# A nanobody against a DPANN PIN domain, edit by edit

The surface we are looking at today belongs to a PIN domain-containing protein from the DPANN group. The nanobody covered a patch of helices, a short strand and adjoining loops, where charged and polar side chains lay among hydrophobic ones.

Here is the target: MKILLDTNFILTCTKQKIDLFSELKKEFGNTAIIIPQQVLDELNKLLIKKSLNTTEKTAAKLSLDLIKKNLVFIIDIKTKNVDLGVAKYLNSNNDESFYLATLDRNLKKRIKNQKTKFLTIRNKKRIEIQDKNY

And here is the starting nanobody: QVQLQESGGGLVQAGGSLRLSCAASGSTSGIIQTDWDRQAPGKQRELVATISSSGRTLYADSVKGRFTISRDNAKNTVYLQMNSLKPEDTAVYYCNAWKRDSSSSNRTYWGQGTQVTVSS

Predicted complex (target, then binder):
């Protein structure tokens, strides 16, 4: 069982003051956490763009700091289209069980791996397993 | 478990060039990403350039087109080629490496910094 994080899930946790890695450890123990390189690239781009507002830069900086303090595994999905790359990765590993931490409905629809469950953020406080298809 | 040694800083005239080196020694397997940061007097440290283990690079807008980050895996060394230097590039430059340790944590390792001074 592995947990895959996308950019908006990470940023939303940070903006809502949810300690993402504390919550994942509490709920799932020492389950491996996977972050696509392309997600890291998006966070770094938010950090280094001059024109971005202070709220987004602060969230990106805190998110990167938190990621760097925790055990994570980086994968290269080899495409700039994160949705297609994540879907290809999960569907190519269909004998493995995954939690996909995403708020993107279109990405969820692309997942054909039947061993994939989705994580959601509830009431600005918790990360939970989504109980039904959306 | 990783030591980073920076070199190549110094005094240079505006329009000149320098190449910074960040040599990694010790347990260098598992490096996820290496960054160059800089800190000018009275300012916060800022990210300048990053290179991933797969060779993907990003640059701050203020240095795009002038600076190039690269890696020589045989030497465990990351470089920052700095061209068309400007007085506002004056700072202490730090390399840092984000690495997966073999057990239960990731860690960031920092070099000591190297001074770059660009005179007008």
């Amino acid at each position: 069982m592995k947990i895959l994080l996308d950019t908006n899930f990470i940023l939303t946790c940070t903006k809502q003051k949810i300690d993402l890695f504390s919550e994942l450890k509490k709920e799932f123990g020492n389950t491996a956490i996977i972050i696509p390189q392309q997600v890291l690239d998006e966070l770094n781009k938010l950090l280094i763009k001059k024109s971005l507002n202070t709220t987004e830069k602060t969230a990106a900086k805190l998110s990167l700091d938190l990621i760097k303090k925790n055990l994570v595994f980086i994968i290269d999905i080899k495409t700039k289209n994160v949705d297609l790359g994540v879907a290809k990765y999960l569907n190519s590993n269909n004998d493995e069980s995954f939690y996909l931490a995403t708020l993107d409905r279109n990405l969820k629809k692309r997942i054909k791996n039947q061993k994939t469950k989705f994580l959601t953020i509830r009431n600005k406080k918790r990360i939970e397993i989504q109980d039904k298809n959306y | 478990q990783v030591q980073l040694q920076e070199s190549g800083g110094g005094l240079v005239q505006a329009g000149g060039s320098l190449r910074l080196s960040c040599a990694a020694s010790g347990s260098t397997s598992g490096i996820i990403q290496t960054d160059w940061d800089r800190q000018a007097p009275g300012k916060q440290r800022e990210l300048v350039a990053t290179i991933s283990s797969s060779g993907r690079t990003l640059y701050a807008d203020s240095v795009k087109g002038r600076f190039t980050i690269s890696r020589d895996n045989a030497k465990n060394t990351v470089y920052l080629q700095m061209n068309s230097l400007k007085p506002e590039d004056t700072a202490v430059y730090y390399c840092n490496a984000w690495k997966r340790d073999s057990s239960s944590s990731n860690r960031t390792y920092w070099g000591q910094g190297t001074q770059v001074t660009v005179s007008s």

Every structure and outcome here came from a computer prediction, and none was tested experimentally. At each step, a script edited the parent, meaning the best design so far. Edits always refer to the nanobody, and numbering runs sequentially along each chain, with no antibody scheme.

## R56S + S102N

We began with R56 in CDR2, which lay against target Q37 and formed a salt bridge with target D41, and S102 in CDR3, which had no consistent contact. The pair was predicted to be tolerated, and the parent stayed. S56 hydrogen-bonded to D41, perhaps making up for the lost bridge, while N102 grazed target L71.

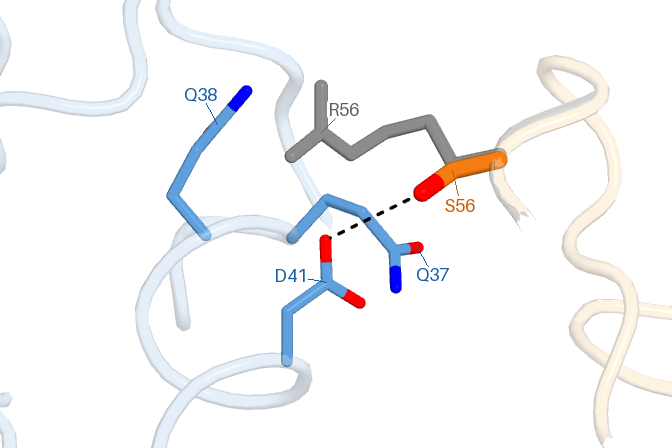
R56S beside target Q37, Q38 and D41, with the old side chain gray, the new one orange and target residues blue. Here and below, any dashes link polar atoms that lie close in one sampled model; the text goes by what most predictions agree on, which may be fewer bonds.

## S52Y

S52, also in CDR2, just brushed target Q37. Tyrosine here scored far below the parent. The variant could not be placed reliably on the target, possibly because the ring needed more room than this spot offered.

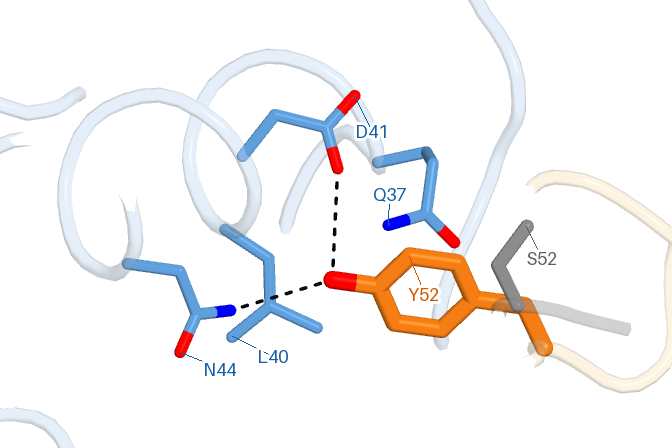
S52Y with target Q37, L40, D41 and N44.

## R107D + T108W

In CDR3, R107 had no lasting contact and T108 only skimmed target K68. Together, these edits were predicted to be severely damaging. No dependable binding mode emerged, and we could not separate the charge reversal from the added bulk.

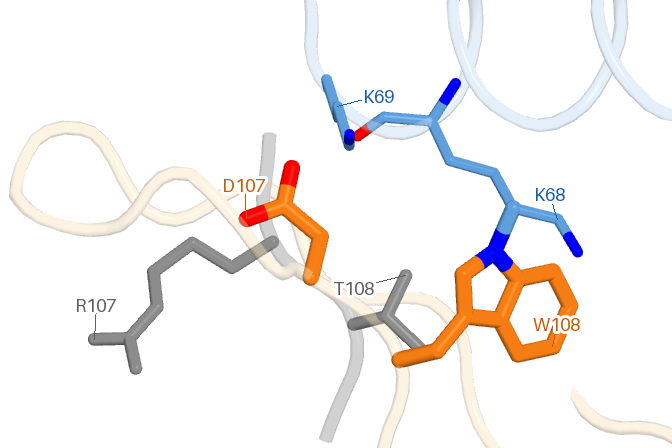
R107D + T108W near target K68 and K69.

## N106L

N106 in CDR3 hydrogen-bonded to the backbone of target N70 and V72 and rested on target L71. Leucine was computed to be strongly unfavorable, leaving the complex uncertain. Its side chain is similar in size but cannot form hydrogen bonds, so the amide probably anchored this loop.

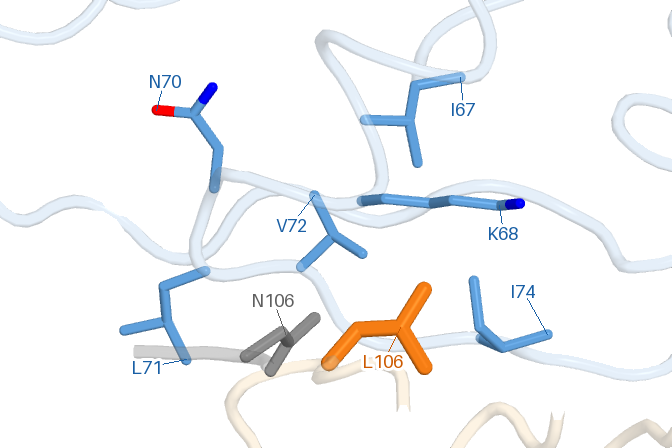
N106L among target I67, K68, N70, L71, V72 and I74.

## D35Y + W98Y

D35 in CDR1 formed a salt bridge with target K68. W98 in CDR3 pressed against target L40, I67, K68, V72 and I74 and hydrogen-bonded to the K68 backbone. The double edit was predicted to boost binding, and it became the parent.

Y35 now lay against target N44 and K68 and hydrogen-bonded to the latter, while Y98 kept contact only with K68. Elsewhere, binder Q33 gained a hydrogen bond to target Q37, and binder R56 a salt bridge to target D76. Tyrosines may suit lysine's long hydrocarbon stem and polar tip, but neither edit could take the credit alone.

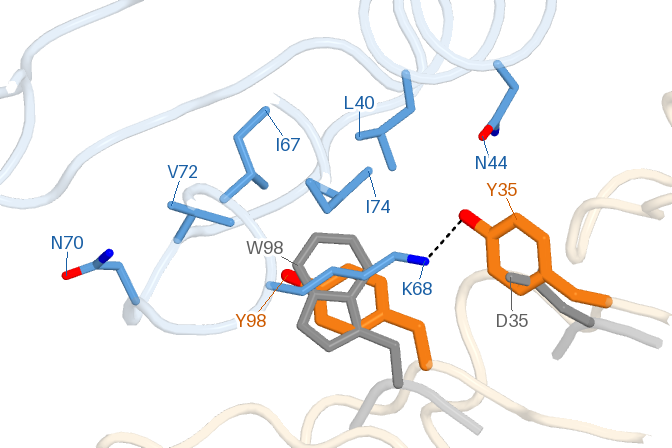
D35Y + W98Y with target L40, N44, I67, K68, N70, V72 and I74.

## Y59T + S103G

Y59 in CDR2 grazed target I48, and S103 in CDR3 grazed target L71. Shrinking both left the score about level, so the parent was kept. T59 still brushed I48 and G103 had no regular contact, suggesting that both original side chains contributed little.

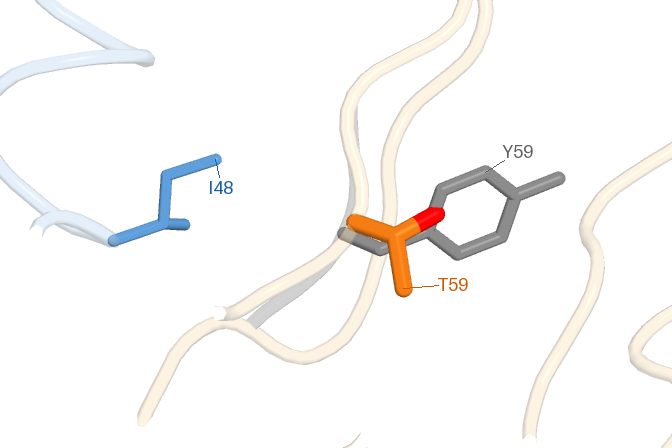
Y59T beside target I48.

## Y59E

This step replaced Y59 alone, with its faint touch on target I48. Glutamate was predicted to be advantageous and was carried forward. E59 touched I48 just as lightly, although binder T50 now met target N44. A negative charge might suit this lysine-rich target, but the direct contacts did not explain the gain.

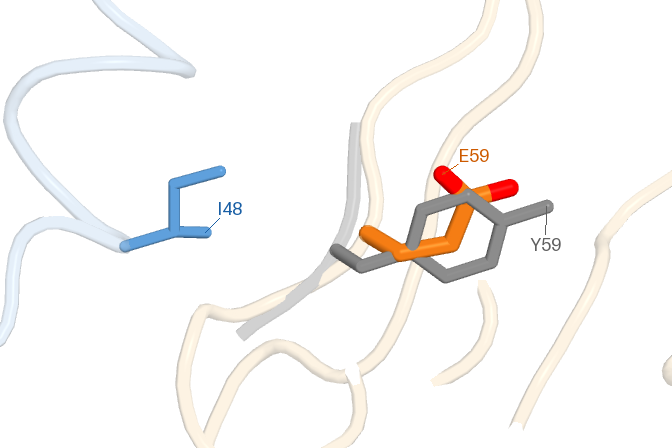
Y59E beside target I48.

## Y35D + R56S

Y35 lay against target N44 and K68, hydrogen-bonding to K68, while R56 bridged to target D41 and D76. Changing both was predicted to diminish binding sharply. D35 restored the salt bridge to K68, but S56 hardly reached D41, and binder T50 lost N44. Since R56S had been tolerated earlier, losing the tyrosine was a plausible cause, though R56 had since gained D76 and may have mattered more.

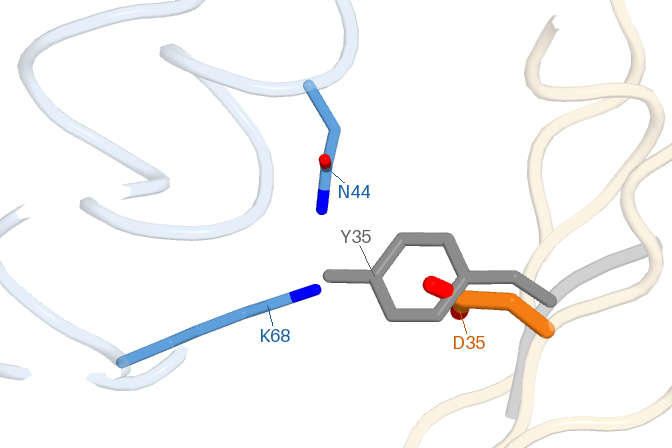
Y35D with target N44 and K68.

## L58F

L58 in CDR2 nestled against the target helix at N44 and K45. With phenylalanine, the design fell far below the parent. F58 touched target D41 and K45, while binder L47 lost target L47, binder T50 lost target N44, and binder A60 lost target I48. The larger ring seemed to pry neighboring residues off the helix.

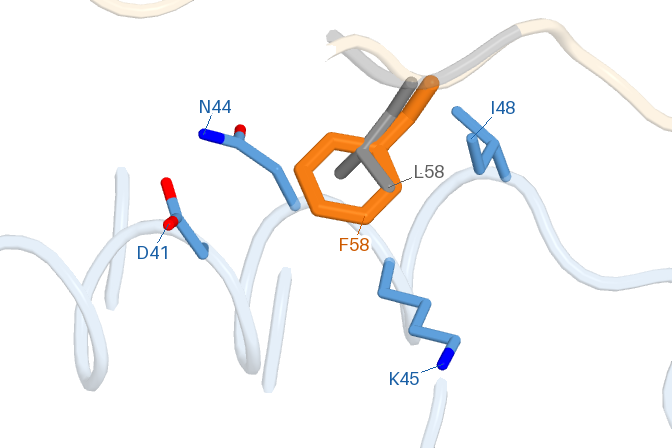
L58F against target D41, N44, K45 and I48.

## S103V

S103 in CDR3 made only glancing contact with target L71 and F73. Valine was computed to be neutral, and the parent remained. V103 touched the same residues just as faintly, so it probably sat too far out to bury its hydrophobic surface.

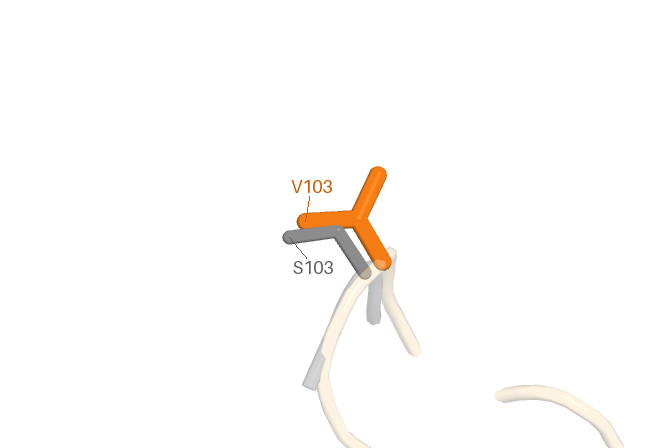
S103V, with no target residue close enough to be drawn.

## R100F

R100 in CDR3 leaned on target F73. The prediction for phenylalanine was heavily unfavorable, with no trustworthy placement of the nanobody. Pairing aromatic rings can look attractive, but arginine's reach, flexibility and positive charge may have suited F73 better.

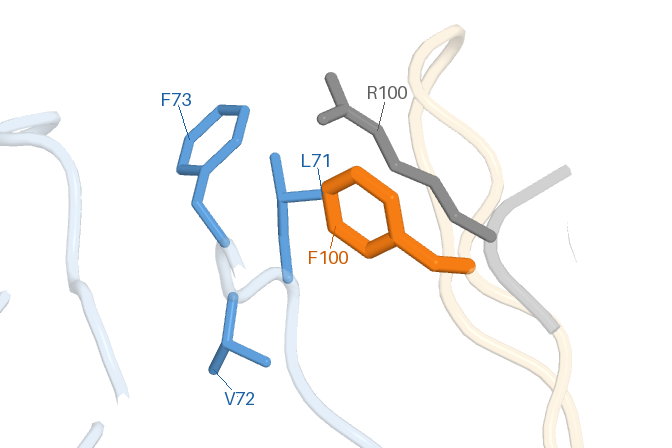
R100F with target L71, V72 and F73.

## R56K

Back in CDR2, R56 held salt bridges to target D41 and D76. Lysine was predicted to be tolerated, though it did not displace the parent. K56 kept only the D41 bridge, which suggested that the link to D76 was dispensable.

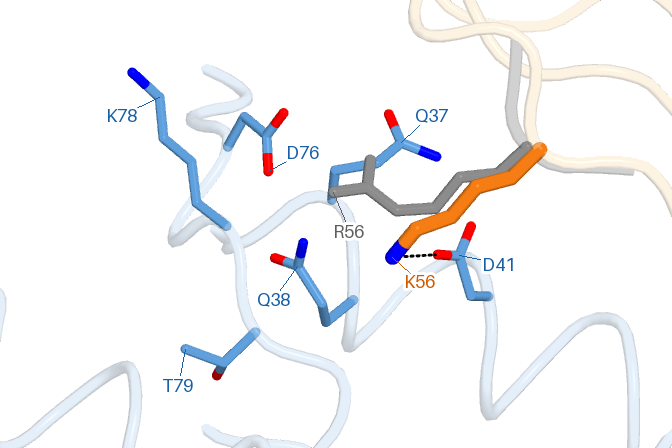
R56K among target Q37, Q38, D41, D76, K78 and T79.

## L58Y

We returned to L58, seated on target N44 and K45. Tyrosine was predicted to weaken binding greatly. The model found no convincing arrangement, and as with phenylalanine, an aromatic ring was probably too bulky here.

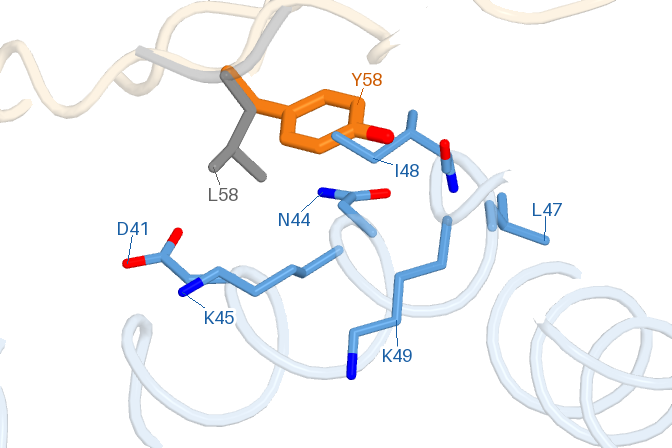
L58Y laid onto the parent's pose, with target D41, N44, K45, L47, I48 and K49.

## S52L + R100F

In this parent, S52 sat against target Q37 and R100 against target F73. The combination scored far lower, and its position on the target was unresolved. R100F had done that by itself, so we learned little about leucine at 52.

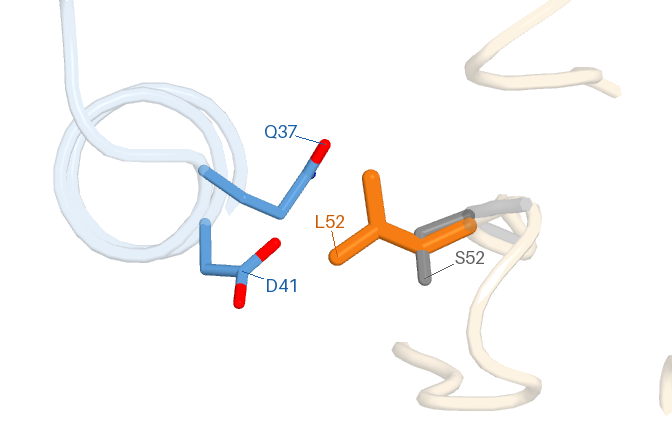
S52L laid onto the parent's pose, with target Q37 and D41.

## Q33T + L58Q

Q33 in CDR1 hydrogen-bonded to target Q37, while L58 covered target N44 and K45. This pair was computed to be unfavorable, though less so than the aromatic edits at 58. T33 kept the bond to Q37. Q58 shifted to target D41, touching it and hydrogen-bonding to its backbone, and binder Y35 lost target N44. Losing leucine's fit seemed the likelier cause, although neither edit was isolated.

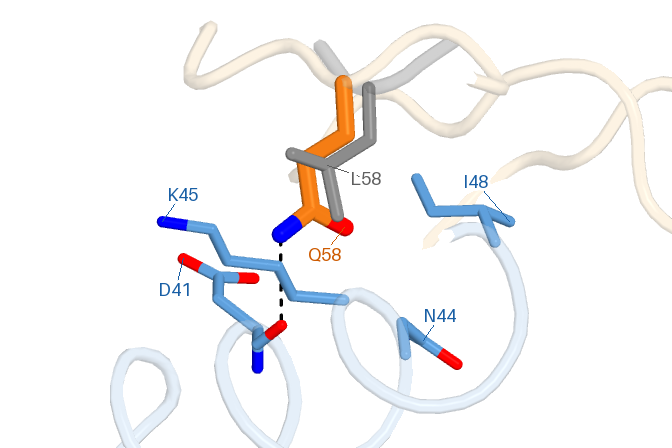
L58Q with target D41, N44, K45 and I48.

## I32F + S52T

I32 in CDR1 made hydrophobic contact with target I74, and S52 adjoined target Q37. Enlarging both was predicted to be highly damaging. No reliable complex was obtained, and crowding at either position could have been responsible.

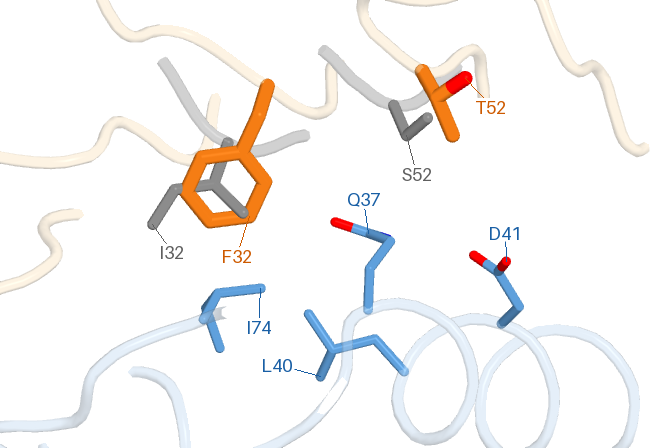
I32F + S52T with target Q37, L40, D41 and I74.

## What the predictions favored

The best design carried D35Y + W98Y + Y59E. It scored far above the start, and its predicted interface was moderately confident.

Here is its sequence: QVQLQESGGGLVQAGGSLRLSCAASGSTSGIIQTYWDRQAPGKQRELVATISSSGRTLEADSVKGRFTISRDNAKNTVYLQMNSLKPEDTAVYYCNAYKRDSSSSNRTYWGQGTQVTVSS

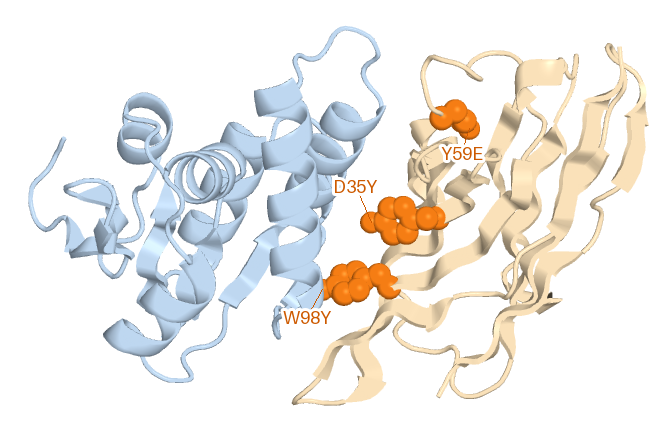
The whole final complex, with the target pale blue, the binder pale orange and side chains that differ from the start as orange spheres.

So what did this target want? Around target K68 and N44, the predictions favored tyrosines at binder 35 and 98, introduced as a pair. Along the helix at target N44 and K45, they favored a compact hydrophobic leucine at 58. Near target Q37, they favored a small serine at 52, with a hydrogen-bonding side chain at 33. At the strand and its adjoining loop, they favored arginine at 100 against target F73 and asparagine at 106 reaching the target backbone. Binder I32 stayed on target I74, though it was never edited alone.

There was more freedom elsewhere. Position 56 accepted either arginine or lysine opposite target D41, position 103 was permissive, and glutamate at 59 was preferred for reasons the contacts left open.

Above all, the predictions favored avoiding aromatic rings at 52, 58 and 100, and keeping the hydrogen-bonding amide at 106 rather than trading it for hydrophobic contact.